# Antibody mutations at the surface of an H-type lectin domain

A bulky tryptophan sits in a loop beside arginine-rich strands on the target, an H-type lectin domain-containing protein. The binder is an antibody Fv. However plausible they look, all structures and binding effects here are computed, not measured.

Target: MKRLRNPRTGVEQGDTEVFSDFESGGEMWTGSGPRMRRRAVEFSTAFARPPAVHVSVSLWDMDTSAAIRAELVAENITCQGFDIVFRTWADSRAARLRATWMAIGELPYADDWDVD

Starting Fv: VH: QVQLQESGPGLVKPSETLSLTCTVSGGSIRTSKAYWGWIRQPPGKGLEWIGSINYRGGTYYNPSLKSRVTISVDTSKNQFSLKMNSMTAADTAVYYCAREGDDAVDEYVYDSNVYFDYWGQGTLVTVSS VL: QSALTQPPSVSGAPGQRVAISCTGSSANPEGYGSVHWYQQLPRTAPKLLIYGGDKRPSGVPDRFSGSQSGTSASLVITGLQPEDEADYFCQSLLIFSNVSVFGTGTKVTVL

Backbone model:
């Protein structure tokens, strides 16, 4: 559990297209073997400390002719943002994927300018 | 075109810390979502990836080196840096900085095609007592 | 052990075809992404030659080609030239651990 000590608690959320490879013929759709796509997310305002982040699928469009193999995670969570990472492998094929995310964390104090 | 240049001492004593800086020109670390890497090559031997960093300080490290390596970024100077503690003779190598290529359609997408498209000229670091 | 294995050397006469293999460890076949290739001339930094298995950056001659199938990748040089004498390295990403791995390297000798 991350404890928020700043009375200013920030929540930021979004819905982000991670990739769309069907029409472009991108590797998630046309390739095979281990494949990964990272999507950078920038927070509109930096948190005071790295926030808690949750990522979930909002849209997935997978080929069902092979086993469905997918991993969706948040990586490299910093005060400024994080990466949404999708992985697939073997003969699995993904046409497109959109993810929802939410970040919860401490915001900087409003009177930081009073320190000097 | 993007250019990278390594700088730092060429000689390090055993057990001391190596500190190298890579200066980027012809491109911007702050506005790029690409990763920037350190790779080393012992004389007459192969290449070893050390780690990579992006504009917001997100890092990936070689697990075999992670315990003694720190990579940092200073976007205001357009630089990224390597510190490696507890140097030994086995760490004698040419150290390269490089940009990880970005095959993305837009500036926020980064795929599994992690390749190094621009390299610095390299700097030899010798660990000698 | 995660490693990309290459033959230590290959050779050919000018105009001939040479091929360099790059094979991932069978212990982690699900982990390697696309294979990339680098040319390293003596006393110089590596230069990207092939990326994404088969793509050439601008300025790389079309006599260099790459392919990848399953756990193996190959770099082919057709019409071998004296300036192609160099060391060649493959590289890939272990996608589940985010580890970049270079191959053991191949010296190409032009006879």

Numbering is sequential along each chain. Binder residues are marked VH or VL; unmarked residues are the target's. Each mutant is made from, and compared with, the template: the best design so far.

## Mutant 1

Q: VH Arg56 salt-bridges Asp83, hydrogen-bonds to Asn76, Thr78 and Gly81, and packs against Gln80 to Phe82. VH Asn113 grazes Glu27. Does VH R56K/N113K improve predicted affinity?

A: No, it drops. No reliable pose emerges, so neither lysine can be singled out.

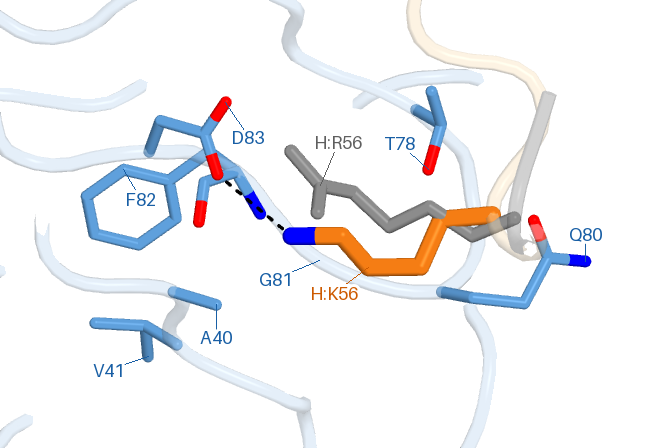
VH R56K near Thr78 and Asp83, with the old side chain gray, the new orange and target residues blue. In every panel, a dashed line is a polar contact in that particular model; the description keeps to bonds found in a majority of the models.

## Mutant 2

Q: VH Tyr60 contacts Arg38, Glu75 and Asn76; VH Ser112 hydrogen-bonds to Glu27 and Met36. With VH Y60N/S112T, would predicted binding stay the same?

A: No, it would increase, making this the template. VH Asn60 bonds to Asn76, while VH Thr112 only brushes Glu27, Met36 and Arg37. VH Lys33 loses its Glu42 salt bridge. These sparser contacts don't explain the gain.

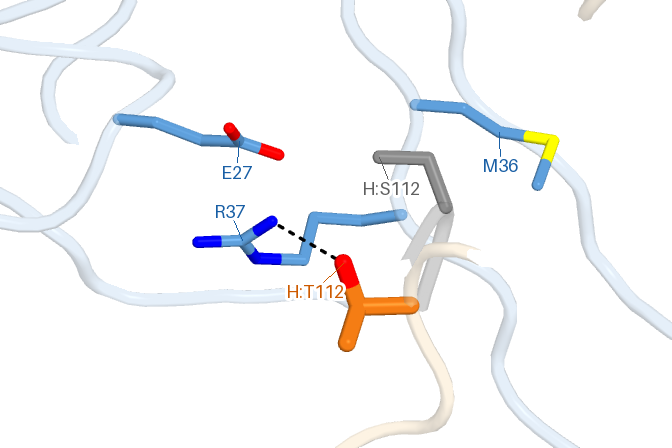
VH S112T near Glu27, Met36 and Arg37, with the old binder overlaid on the new pose.

## Mutant 3

Q: VL Tyr32 skims Pro34, and VL Asn98 hydrogen-bonds to Arg38 and Glu75. What's the verdict on VL Y32W/N98E?

A: Unfavorable, with much weaker predicted binding and no trustworthy pose. The glutamate may repel Glu75, though the tryptophan could also contribute.

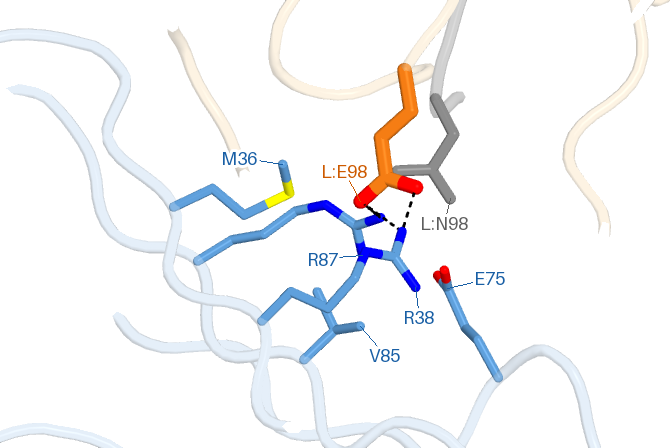
VL N98E near Arg38, Glu75 and Arg87.

## Mutant 4

Q: VH Tyr55 hydrogen-bonds to Glu42, and VH Asn60 to Asn76. How does predicted affinity respond to VH Y55F/N60I?

A: It falls steeply, and the pose is uncertain. Neither new side chain can form those bonds, a plausible cause.

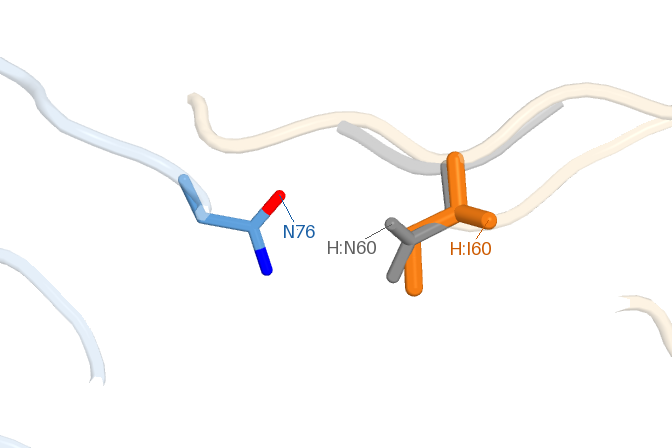
VH N60I beside Asn76.

## Mutant 5

Q: Neither VH Tyr108 nor VL Pro29 touches the template's target consistently. Does VH Y108Q with VL P29S improve predicted affinity?

A: Yes, and both carry forward. Neither replacement makes lasting contact, so any benefit is presumably indirect, perhaps through loop shape.

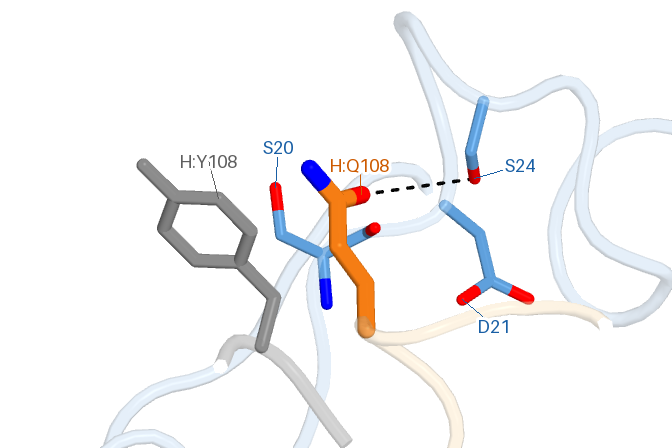
VH Y108Q with Ser20, Asp21 and Ser24.

## Mutant 6

Q: VH Asn60 now just brushes Asn76, as VH Val109 does Arg37. Would VH N60S/V109L leave predicted binding unchanged?

A: No, it would decrease. The leucine packs against Arg37, but the shorter serine loses touch with Asn76, which may outweigh that.

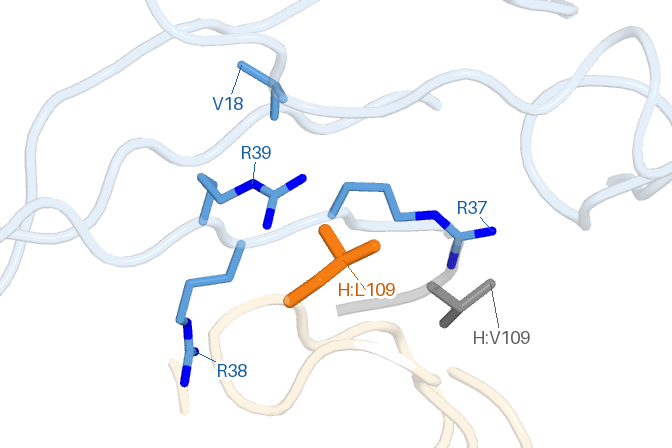
VH V109L near Arg37 and Arg38, with the old binder overlaid on the new pose.

## Mutant 7

Q: VH Ser32 has no stable contact; VL Asn98 hydrogen-bonds to Glu75. What's the verdict on VH S32T with VL N98T?

A: Strongly unfavorable for predicted binding. VH Thr32 grazes Ala40, and VL Thr98 bonds to Arg87 instead of Glu75. Losing that acidic partner may be the cost.

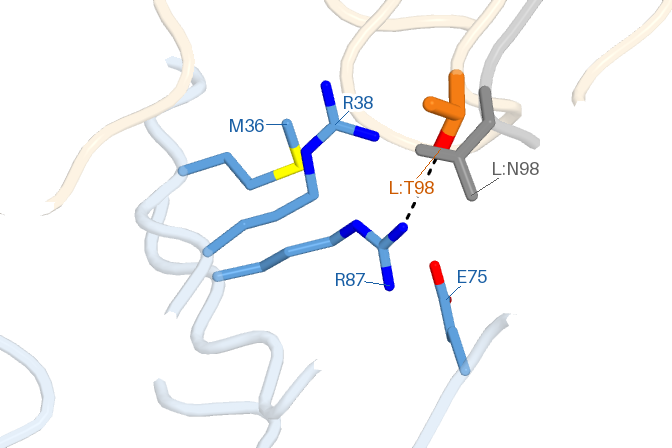
VL N98T near Glu75 and Arg87.

## Mutant 8

Q: VH Arg56 salt-bridges Asp83, packs against Gln80 and Gly81, and bonds through its backbone to Thr78. VL Ser97 makes no lasting contact. What happens to predicted affinity with VH R56L and VL S97T?

A: It rises sharply, giving a new template. The leucine keeps the backbone bond and lies against Glu42, Gln80 and Gly81, while VL Thr97 stays clear. The salt bridge goes, as does the bond from VH Tyr55 to Glu42. Nonpolar packing may suit this patch better than charge, though neither mutation is tested alone.

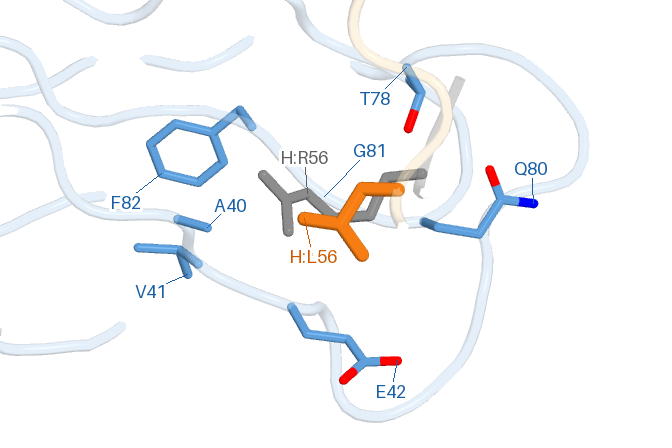
VH R56L among Glu42, Thr78, Gln80 and Gly81.

## Mutant 9

Q: VH Tyr110 rests on Arg38. VL Ile95 packs against Pro34, Arg35, Met36 and Arg87, its backbone also bonding to Arg87. Does VH Y110E with VL I95Q improve predicted affinity?

A: No, it drops sharply. The glutamate merely grazes Arg37, the glutamine keeps only Pro34, and VL Phe96 and VL Asn98 release Arg87. Lost nonpolar packing is the likely reason.

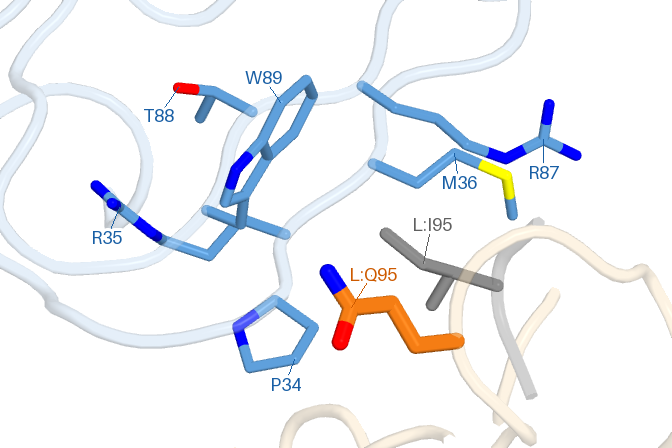
VL I95Q near Pro34, Met36 and Arg87.

## Mutant 10

Q: VH Tyr55 lightly touches Ala40 and Glu42; VH Thr112 skims Glu27, Met36 and Arg37. Would predicted binding hold with VH Y55L/T112H?

A: No, it would decrease. The histidine packs against Glu27, but the leucine loses contact, perhaps lacking tyrosine's reach.

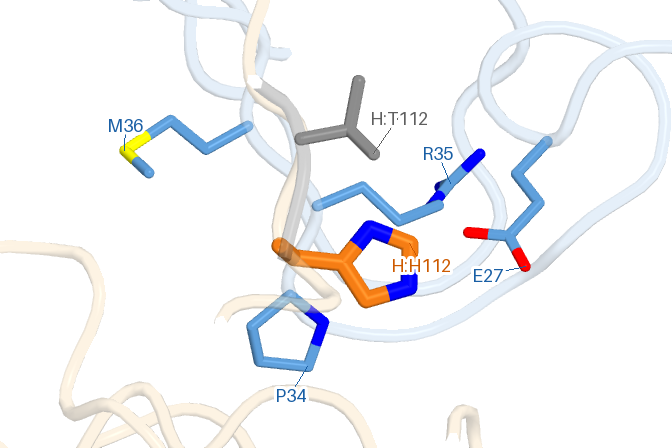
VH T112H near Glu27 and Met36, with the old binder overlaid on the new pose.

## Mutant 11

Q: VH Thr112 brushes Glu27, Met36 and Arg37, while VL Ile95 nestles between Pro34 to Met36 and Arg87. What's the verdict on VH T112D with VL I95D?

A: Unfavorable, with far weaker predicted binding. VH Asp112 gains backbone partners in Arg37 and Arg38, but VL Asp95 barely reaches Pro34. Charge seems a poor substitute for isoleucine's packing, even near arginines.

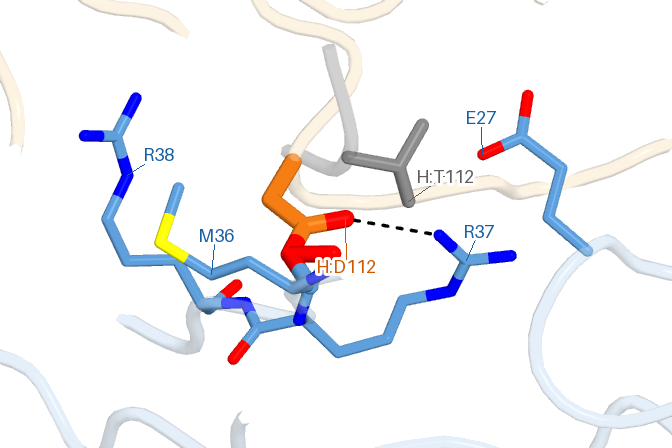
VH T112D near Met36, Arg37 and Arg38.

## Mutant 12

Q: VH Gly58 skims Asn76 and Thr78, and VH Thr112 lies lightly against Glu27, Met36 and Arg37. How does VH G58L/T112K change predicted affinity?

A: It falls steeply, with no dependable pose. Leucine may crowd the space glycine leaves, or lysine may repel Arg37.

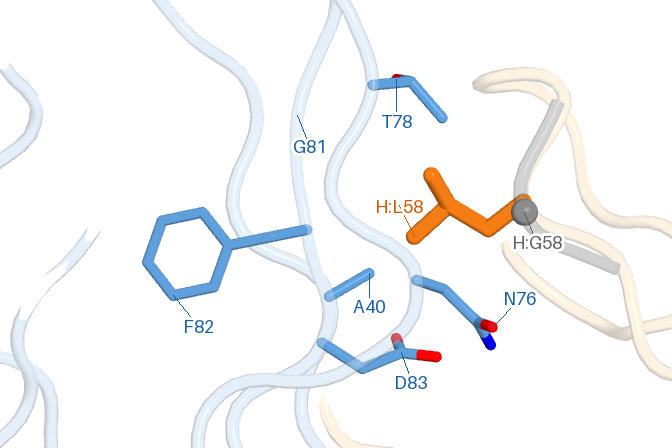
VH G58L near Asn76 and Thr78.

## Mutant 13

Q: VL Tyr32 grazes Pro34, and VL Ile95 contacts Pro34 to Met36 and Arg87. Does VL Y32L/I95N improve predicted affinity?

A: No, it drops. The leucine brushes Ser32 to Pro34, and the asparagine retains only Pro34. VL Phe96 and VL Asn98 again lose Arg87, suggesting that isoleucine helps seat their loop.

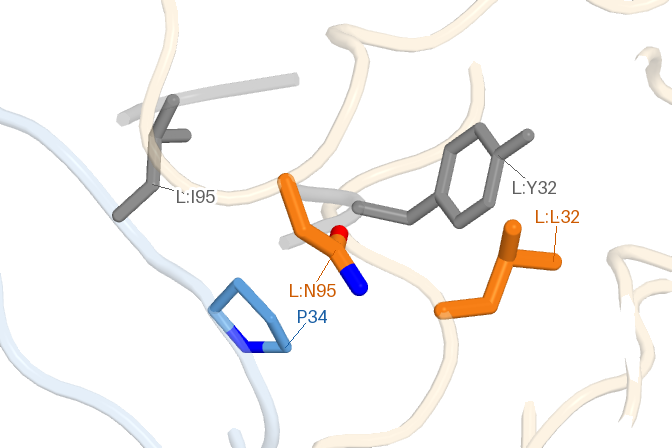
VL Y32L/I95N beside Pro34, with the old binder overlaid on the new pose.

## Mutant 14

Q: VH Tyr55 skims Ala40 and Glu42, and VH Asn60 hydrogen-bonds to Asn76. Would VH Y55P/N60Q leave predicted binding the same?

A: No, it would decrease greatly. Glutamine preserves the Asn76 bond, so suspicion falls on proline, which makes no lasting contact and may distort the loop.

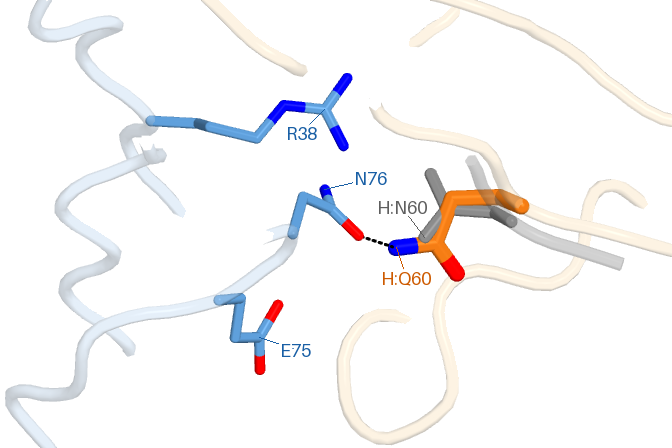
VH N60Q near Arg38, Glu75 and Asn76.

## Mutant 15

Q: VH Tyr55 brushes Ala40 and Glu42, and VH Thr59 grazes Asn76. What's the verdict on VH Y55K/T59P?

A: Unfavorable, with much weaker predicted binding. Lysine forms no salt bridge with Glu42, and proline still grazes Asn76. These small contact changes don't explain so large a loss.

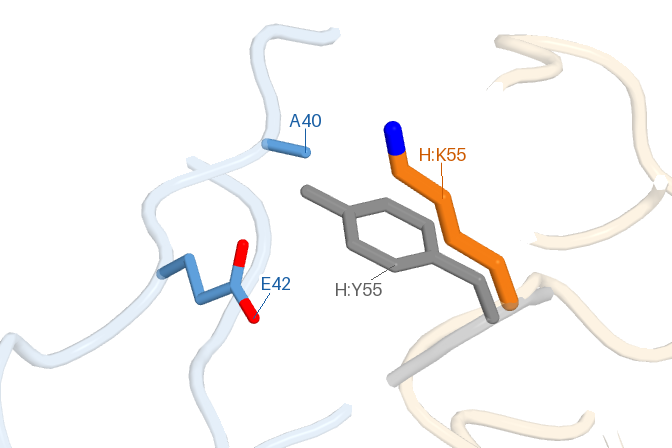
VH Y55K near Ala40 and Glu42.

## Mutant 16

Q: VH Tyr35 packs against Arg38 and hydrogen-bonds to Asn76 and Asp83; VH Asp111 skims Arg37. How does predicted affinity respond to VH Y35F/D111T?

A: It falls. The threonine gains a backbone bond to Arg38. Phenylalanine keeps the packing but loses both hydrogen bonds, and VH Asn60 also releases Asn76, so the missing hydroxyl probably matters.

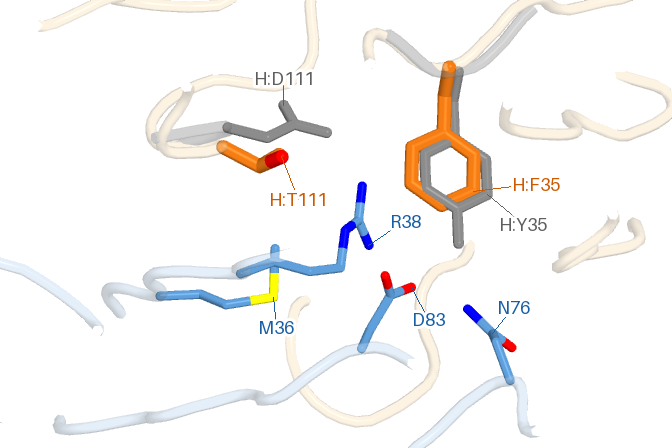
VH Y35F/D111T near Arg38, Asn76 and Asp83.

## What the predictions favor

The best design is mutant 8, carrying VH R56L/Y60N/Y108Q/S112T and VL P29S/S97T. It has a confidently modelled interface and is predicted to bind far better than the start.

Final Fv: VH: QVQLQESGPGLVKPSETLSLTCTVSGGSIRTSKAYWGWIRQPPGKGLEWIGSINYLGGTNYNPSLKSRVTISVDTSKNQFSLKMNSMTAADTAVYYCAREGDDAVDEQVYDTNVYFDYWGQGTLVTVSS VL: QSALTQPPSVSGAPGQRVAISCTGSSANSEGYGSVHWYQQLPRTAPKLLIYGGDKRPSGVPDRFSGSQSGTSASLVITGLQPEDEADYFCQSLLIFTNVSVFGTGTKVTVL

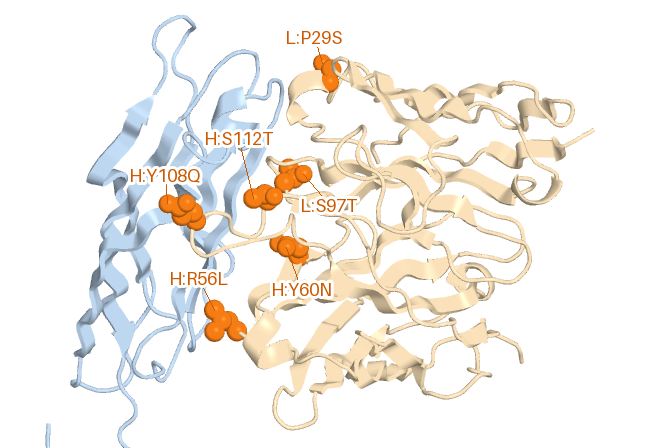
The final complex, with the target pale blue, the binder pale orange and changed side chains as orange spheres.

Because the mutations come in pairs, single-position preferences are inferences. The predictions favor nonpolar packing from VL Ile95 around Pro34, Met36 and Arg87, from VL Phe96 against Arg87 and Trp89, and from VH Leu56 against Glu42, Gln80 and Gly81. Arg38 suits the aromatic rings of VH Tyr35 and VH Tyr110.

Neutral polar groups supply the key hydrogen bonds: VH Tyr35 to Asn76 and Asp83, VH Asn60 to Asn76, and VL Asn98 to Glu75 and Arg87. VH Arg30 adds a salt bridge to Glu42.

The predictions discourage polar replacements for VL Ile95, replacing VH Tyr55, and large or charged side chains at VH 112. Every mutant that introduces a charge fares worse, even beside this arginine-rich surface.